# A helical minibinder at the surface of a Campylobacteraceae phosphoribosyltransferase

The surface that the binder covers on this Campylobacteraceae phosphoribosyltransferase has three parts: a glutamate-rich helix, a strand region with its adjoining turn, and a loop that mixes hydrophobic and basic side chains. The binder has 84 residues and lays two helices, joined by a loop, across this surface.

Target sequence: MKFYSFDEFNKDVRKISTQIRDEFSPDAIVGIARGGLSFAHAISNALHLRTIFSINSIHYNENQKLDTIEVFNIPDLTKFRKILLVDDIVDSGESLAEIIEILKRKFPETAFKTAVIFYKSRALVKPDFKINKTDEWINFFWENYECE

Starting binder sequence: GKAEIRRQIKEVDDELNVLVAEKKRLKKIMFEVLGADGGDDIDAKEAARRRAIGMPYFRQQKKVEIPAKALIRILRRLYRRLAQ

Backbone model:
């Protein structure tokens, strides 16, 4: 297991936000909750972009037989032309693939690109903006909060 | 009566199990194409080739899910009737 610190995150955000600004210049950001929200928020501030949304993606085991992915809380994105979709890590890429296909169907005139902190090279979908390739389990600094 | 409801449950469950098995088969093929987790690194060209082969299997799984979800809704309704 590899720890991902706030200091590493800050350096990564500055670098990837420069890339995103130069190569895509999105007019809105969508974070995939929960894991993408910290990254999405940081990028939105670095780009001075106030339009930020979130989408939920949840795995279900329906009737103890059928594994499915539900995507919900999709905002109306028709006003935006270039949307950055943000997640923390892409493992198999199944969730990201489903989200992208849903969004392209609902908003066919909107261009979508993706940004992630960690990815595997064998993921079903390649992120457009990526920071770290990994085969390890990642402990993000924001995961370690507990209620007292 | 309840005997007919139980017969209908068996028929729907049998059909559901066929679709679930087909989804599992497609998923296994997809991950075999993509490679096992924790395997050796591959270059970007090979990774892209594997994605192009694997994505159709992902889409086929989604097509199987549609009727499978419909059968699950039918089963839930039949179980409610059996319980009254």

On the target, the acidic helix presents Glu94, Ala97, Glu98 and Glu101, the strand region runs from Glu62 to Thr68, and the loop includes Arg122, Leu124 and Lys126. Each candidate is made from the best design so far and compared with it. All structures and outcomes are computational predictions for the interface, not measurements.

## The target's acidic helix and its surroundings

Lysine in place of Arg59 is predicted to leave the binder about as potent at binding the target as the starting design. The arginine, on the binder's second helix, forms a salt bridge with target Glu101, whereas the shorter lysine finds no lasting partner. Elsewhere, binder Lys62 stops packing against target Glu98, and binder Asp40 pairs with target Arg122 while approaching the like charge of target Asp135. These gains and losses may cancel, and Arg59 stays.

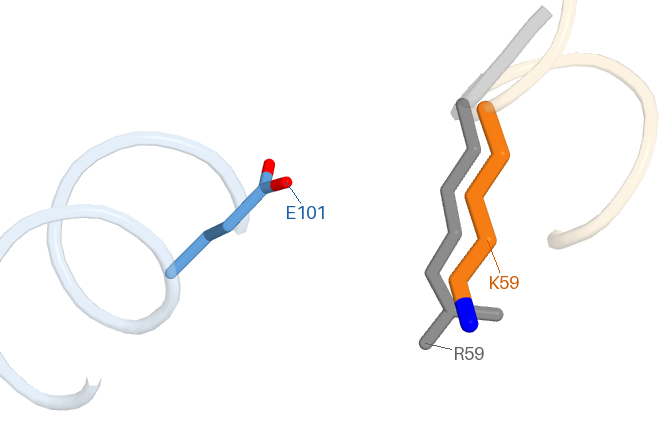
Lysine (orange) in place of binder Arg59 (gray), with target Glu101 (blue). These views use one predicted model apiece and draw its polar contacts as dashes; some don't hold up in repeat predictions, and the text doesn't count them.

Were the binder to take on threonine in place of Phe58, the expected result would be a large loss of binding. The phenylalanine ring extends from the second helix to lie against target Glu94, Ala97, Glu98 and Leu124, bridging the acidic helix and the loop. With threonine, the binder cannot be placed reliably on the target. A small polar side chain probably cannot fill this space, and the change is dropped.

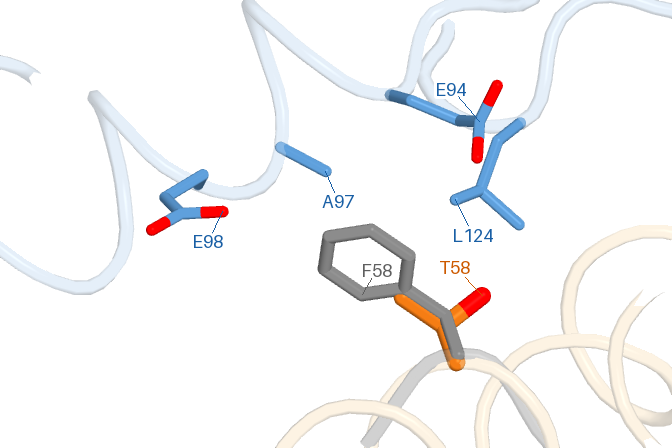
Threonine in place of Phe58, overlaid on the earlier pose, with target Glu94, Ala97, Glu98 and Leu124.

The predicted effect of tyrosine in place of Phe58 is sharply reduced target engagement. Again, no dependable binding arrangement emerges. Tyrosine keeps the ring and adds only a hydroxyl, which suggests that the site has little room for extra length or a buried polar group. Phe58 is retained.

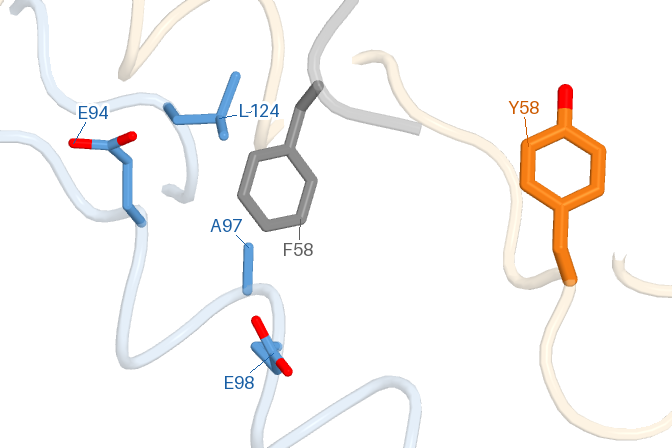
Tyrosine in place of Phe58, overlaid on the earlier pose, with target Glu94, Ala97, Glu98 and Leu124.

Combining tyrosine in place of Gly35, glutamine in place of Arg50, tyrosine in place of Lys62 and valine in place of Leu75 produces much looser modelled binding. Of the original residues, Lys62 is the most engaged, forming a salt bridge with target Glu98. Gly35 and Leu75 only graze target Arg122 and Asn63, respectively, and Arg50 has no stable contact. The candidate's placement is uncertain, and it is set aside. Losing the salt bridge may contribute, but no single change can be blamed.

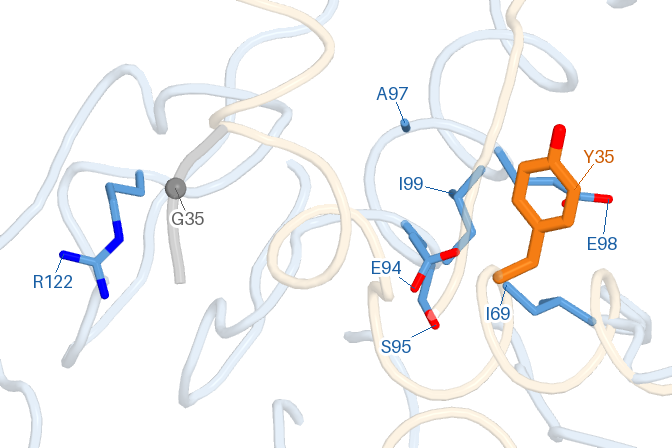
Tyrosine in place of Gly35, overlaid on the earlier pose, with target residues including Glu94, Glu98 and Arg122.

## In and around the target's strand region

According to the structural model, arginine in place of Tyr79 increases binding to the target. The tyrosine, near the end of the second helix, makes no persistent contact, while the long, flexible arginine reaches target Asn63 and forms a hydrogen bond. This apparently outweighs the loss of a salt bridge between binder Arg76 and target Glu62. The candidate becomes the best design so far.

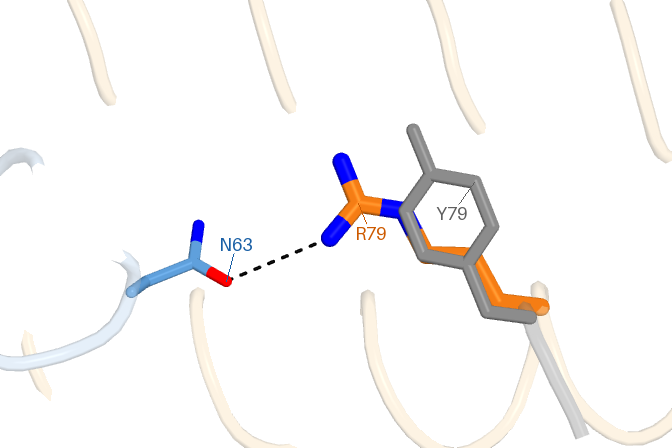
Arginine in place of Tyr79, with target Asn63.

Phenylalanine in place of Leu16 is predicted to render the binder far less potent at binding the target. The leucine, on the first helix, only brushes target Asn63 and Lys65, and the larger ring rests against both as well as Leu66. However, binder Asp13 loses its salt bridge to target Lys65, and binder Ile72 loses contact with target Leu66. In this setting the ring seems to displace more than it supplies, and the candidate is not kept.

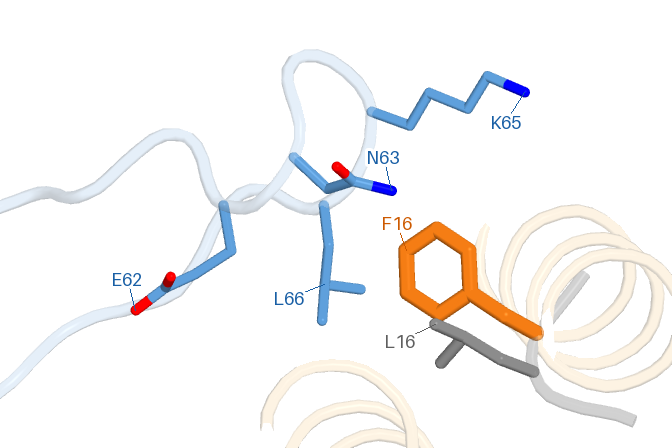
Phenylalanine in place of Leu16, with target Glu62, Asn63, Lys65 and Leu66.

Were the binder to take on glutamate in place of Asp13, phenylalanine in place of Leu16, phenylalanine in place of Arg51 and glutamate in place of Arg59, predicted binding would fall steeply. The binder shifts on the target. Its Phe16 packs against the strand region again, but Glu13 makes no salt bridge to target Lys65. Where Arg51 lies along the target loop from Ala123 to Lys126, Phe51 meets only Val125. Binder Glu59 also puts a negative charge beside target Glu101. Any of these could contribute, and none is carried forward from this candidate.

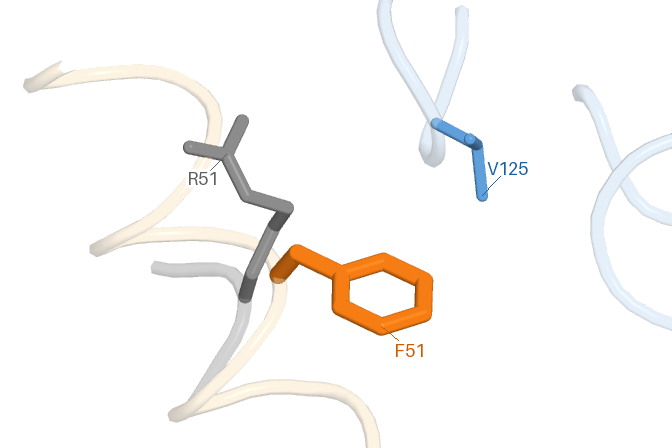
Phenylalanine in place of Arg51, with target Val125 and the earlier binder overlaid on the new pose.

With aspartate in place of Asn17, computed target engagement is comparable to that of the best design so far. A hydrogen bond from the first helix to target Lys65 becomes a salt bridge. Binder Asp13 already pairs with that lysine, so another negative charge may add little. The best design so far is unchanged.

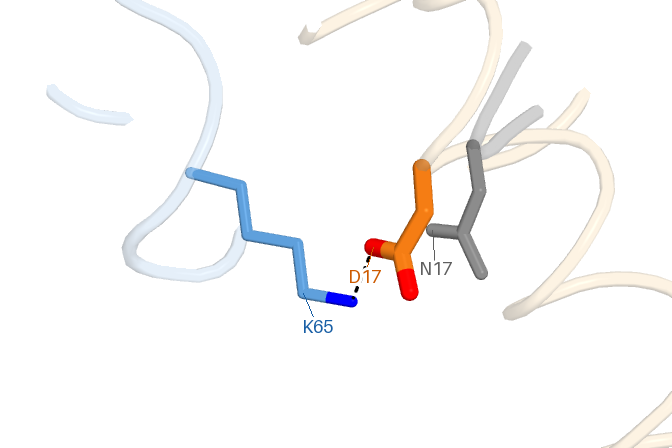
Aspartate in place of Asn17, with target Lys65.

## Along the binder's second helix

Histidine in place of Lys62 produces much looser predicted binding than the best design so far. The lysine both lies against target Glu98 and pairs with its charge, whereas the histidine candidate has no well-defined position on the target. Histidine is shorter and mostly uncharged at neutral pH, so it probably performs neither role well. Lys62 stays.

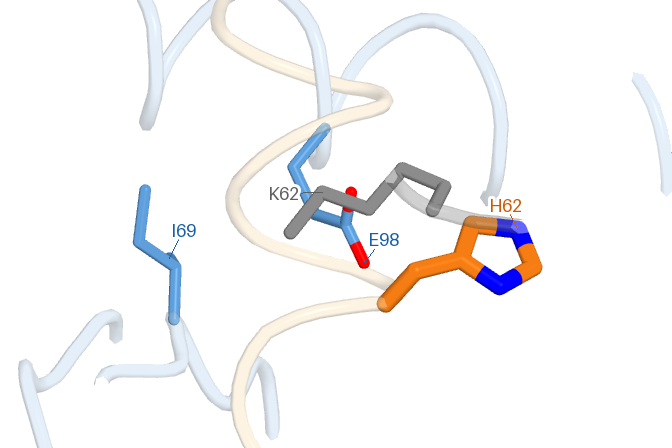
Histidine in place of Lys62, overlaid on the earlier pose, with target Ile69 and Glu98.

According to the model, methionine in place of Arg51 decreases binding. The arginine runs along target Ala123, Leu124, Val125 and Lys126, but methionine reaches only Val125. Binder Met55 gains contact with target Glu101, while binder Met30 and Lys62 stop packing against target Glu94 and Glu98, respectively. As with phenylalanine at this position, a hydrophobic replacement covers less of the loop, which may account for the decline. Arg51 is kept.

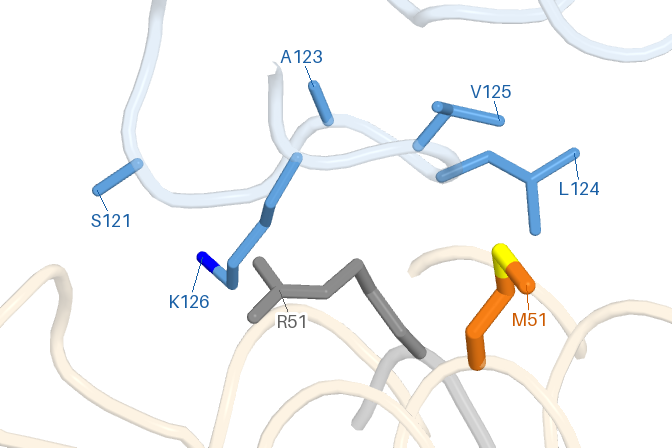
Methionine in place of Arg51, with target Ser121, Ala123, Leu124, Val125 and Lys126.

Leucine in place of Ile72 is expected to leave the binder about equally potent at binding the target. Both isomers sit against target Glu62, Asn63 and Leu66, suggesting that the site accepts either branching pattern. Binder Asp40 gains a hydrogen bond to the backbone of target Arg122, while binder Arg79 loses its bond to target Asn63. Ile72 remains.

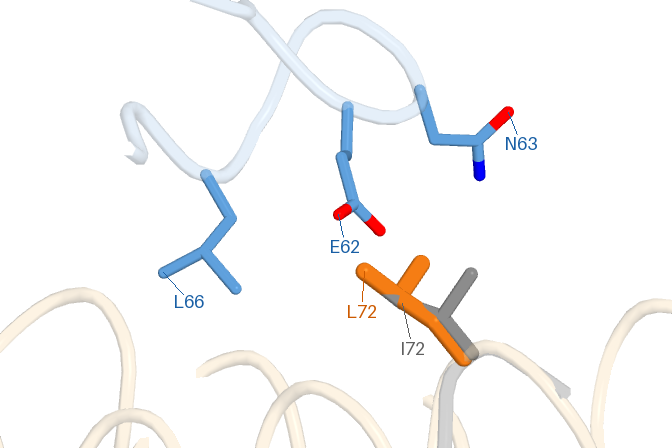
Leucine in place of Ile72, with target Glu62, Asn63 and Leu66.

## Across both binder helices and their connecting loop

Were the binder to take on lysine in place of Leu16, valine in place of Met30, glutamate in place of Leu34 and asparagine in place of Gly39, the predicted result would be a severe loss of binding. Met30 and Leu34, on the first helix, cover target Leu124, whereas Leu16 makes only light contact and Gly39, in the loop, has no regular partner. No reliable complex is obtained. Shortening one hydrophobic side chain and charging another plausibly spoils the packing around Leu124, although the changes cannot be separated. All are discarded.

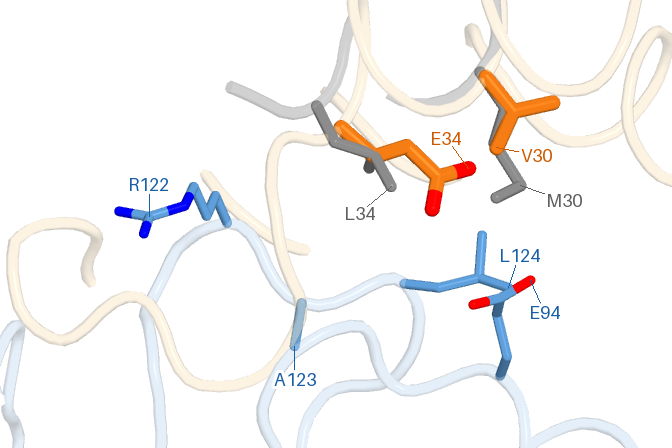
Glutamate in place of Leu34 and valine in place of Met30, overlaid on the earlier pose, with target Glu94, Arg122, Ala123 and Leu124.

The joint effect of asparagine in place of Asp13, isoleucine in place of Glu65, asparagine in place of Lys69 and valine in place of Leu75 is greatly reduced modelled engagement. The original residues all face the strand region: Asp13 pairs with target Lys65, Glu65 and Lys69 rest on target Thr68, Lys69 also meets target Glu62, and Leu75 skims target Asn63. The candidate cannot be positioned with confidence and is not kept. Removing several charged side chains from this polar surface at once may be responsible.

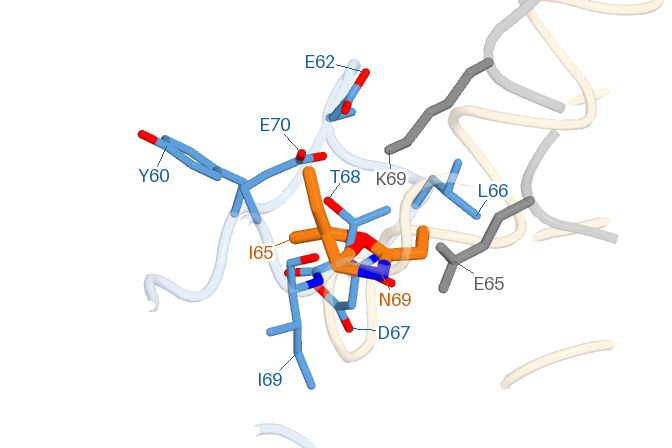
Asparagine in place of Lys69 and isoleucine in place of Glu65, overlaid on the earlier pose, with target residues including Glu62, Leu66 and Thr68.

Alanine in place of Gly35 produces tighter predicted binding than the best design so far. Either residue, at the end of the first helix, makes only glancing contact with target Arg122, so the contacts do not explain the gain. Alanine favors helical structure more than glycine does and may steady the turn that carries binder Leu34. The change is carried forward alongside Arg79.

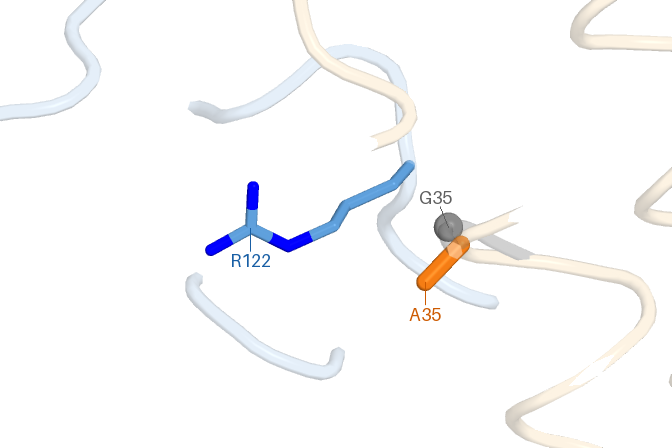
Alanine in place of Gly35, with target Arg122.

According to the model, tyrosine in place of Lys23, tyrosine in place of Leu34, arginine in place of Lys62 and leucine in place of Glu65 together decrease binding greatly. Each original residue has a partner on the target: Lys23 hydrogen bonds to the backbone of Asp67, Leu34 meets Leu124, Lys62 pairs with Glu98, and Glu65 rests on Thr68. The candidate has no trustworthy bound position, so the cause is unresolved. Keeping a positive charge at binder position 62 does not suffice in this combination, which is dropped.

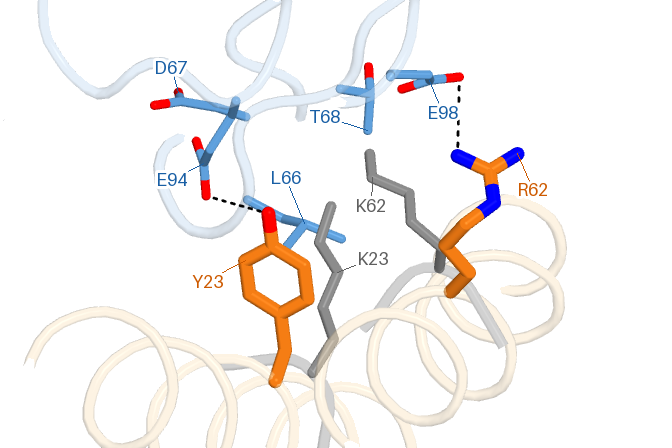
Tyrosine in place of Lys23 and arginine in place of Lys62, with target Leu66, Asp67, Thr68, Glu94 and Glu98.

Arginine in place of Ala21 is predicted to leave the binder roughly as potent as the best design so far. Neither side chain at this first-helix position engages the target consistently, so the added length and charge presumably go unused. Ala21 stays.

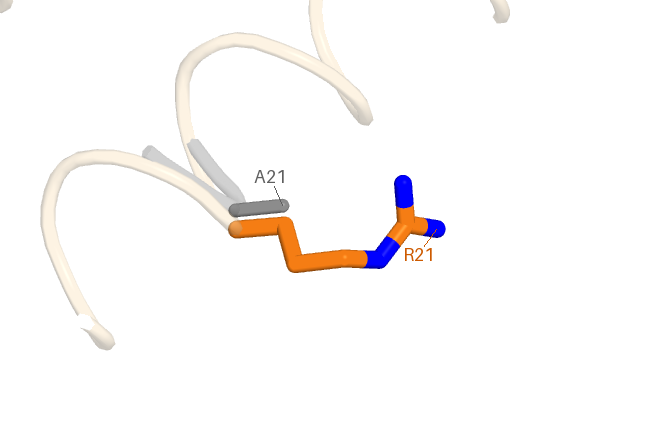
Arginine in place of Ala21, with no target residue near enough to be drawn.

Were the binder to take on histidine in place of Asp13, tyrosine in place of Lys24, lysine in place of Met30 and threonine in place of Ala47, a large loss of binding would be expected. Lys24 has no lasting contact, and Ala47 scarcely reaches target Ser121. The likelier causes are removing the acidic partner of target Lys65 and introducing a charge where Met30 lies against target Glu94 and Leu124. The bound arrangement is uncertain, however, and neither change is tested alone. The candidate is set aside.

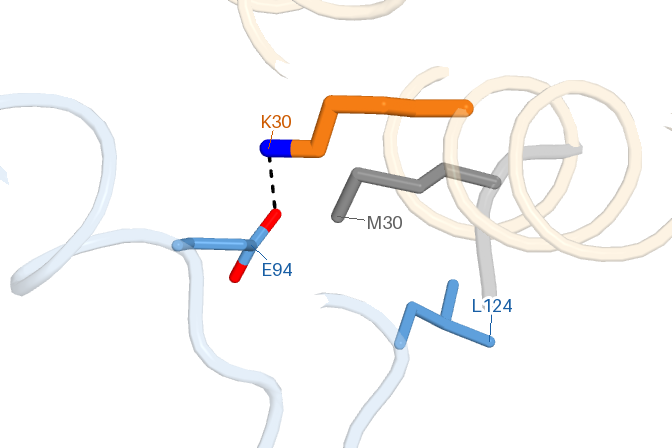
Lysine in place of Met30, with target Glu94 and Leu124.

The combined effect of phenylalanine in place of Leu16, aspartate in place of Asn17, proline in place of Lys45 and lysine in place of Pro56 is improved predicted engagement. Phe16 again packs against target Asn63, Lys65 and Leu66, and again binder Asp13 loses its salt bridge and binder Ile72 its contact with Leu66. This time, Asp17 supplies a salt bridge to target Lys65. That replacement may explain why a ring that is strongly unfavorable alone is accommodated beside a change that is neutral alone.

Binder positions 45 and 56 make no sustained target contact before or after, but adding one proline and removing another could reshape the second helix and the loop before it. In that loop, Asp40 gains a salt bridge with target Lys133 and Ile42 gains contact with target Tyr119. Binder Val20 also reaches target Leu66. The credit cannot be assigned to any one change, and all four are kept.

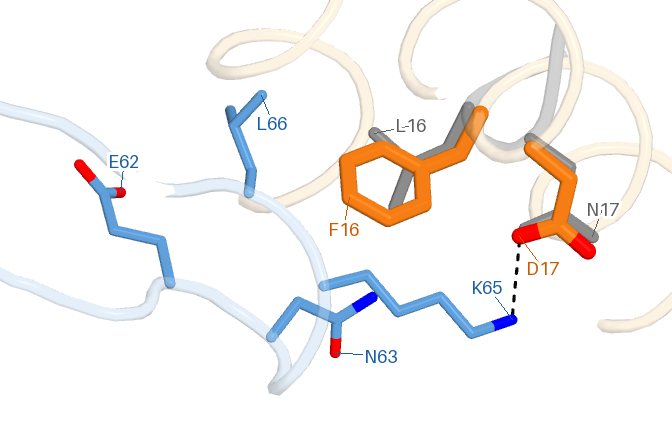
Phenylalanine in place of Leu16 and aspartate in place of Asn17, with target Glu62, Asn63, Lys65 and Leu66.

## The interface as a whole

This candidate is the best design overall, differing from the start by Phe16, Asp17, Ala35, Pro45, Lys56 and Arg79. Its interface is modelled with confidence, and its predicted binding is far better than that of the starting design.

Final binder sequence: GKAEIRRQIKEVDDEFDVLVAEKKRLKKIMFEVLAADGGDDIDAPEAARRRAIGMKYFRQQKKVEIPAKALIRILRRLRRRLAQ

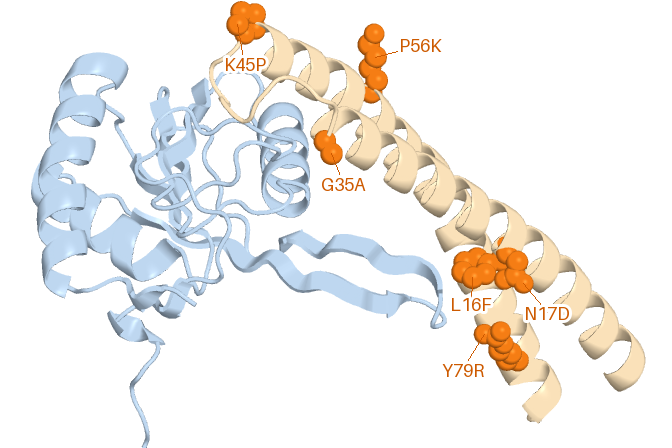
The whole final complex, with the target in pale blue, the binder in pale orange and the side chains that differ from the start as orange spheres.

The predictions favor a hydrophobic center over target Leu124 and the neighboring helix, built from binder Met30, Phe31, Leu34, Met55 and Phe58. At position 58, phenylalanine is strongly preferred to threonine or tyrosine. Around this center, they favor long basic side chains, with Lys62 against target Glu98 and Arg51 along the target loop, and alanine over glycine at position 35.

At the strand region, the predictions favor an acidic partner for target Lys65 at binder position 13 or 17, an aliphatic residue at 72, and arginine at 79 to reach target Asn63. Phenylalanine at 16 is favored only in the company of Asp17, Pro45 and Lys56. Positions 21, 59 and 72 tolerate the single changes tried. The predictions argue against polar or charged groups in the hydrophobic center, histidine at 62, hydrophobic replacements at 51, and added bulk that leaves target Lys65 without a salt bridge.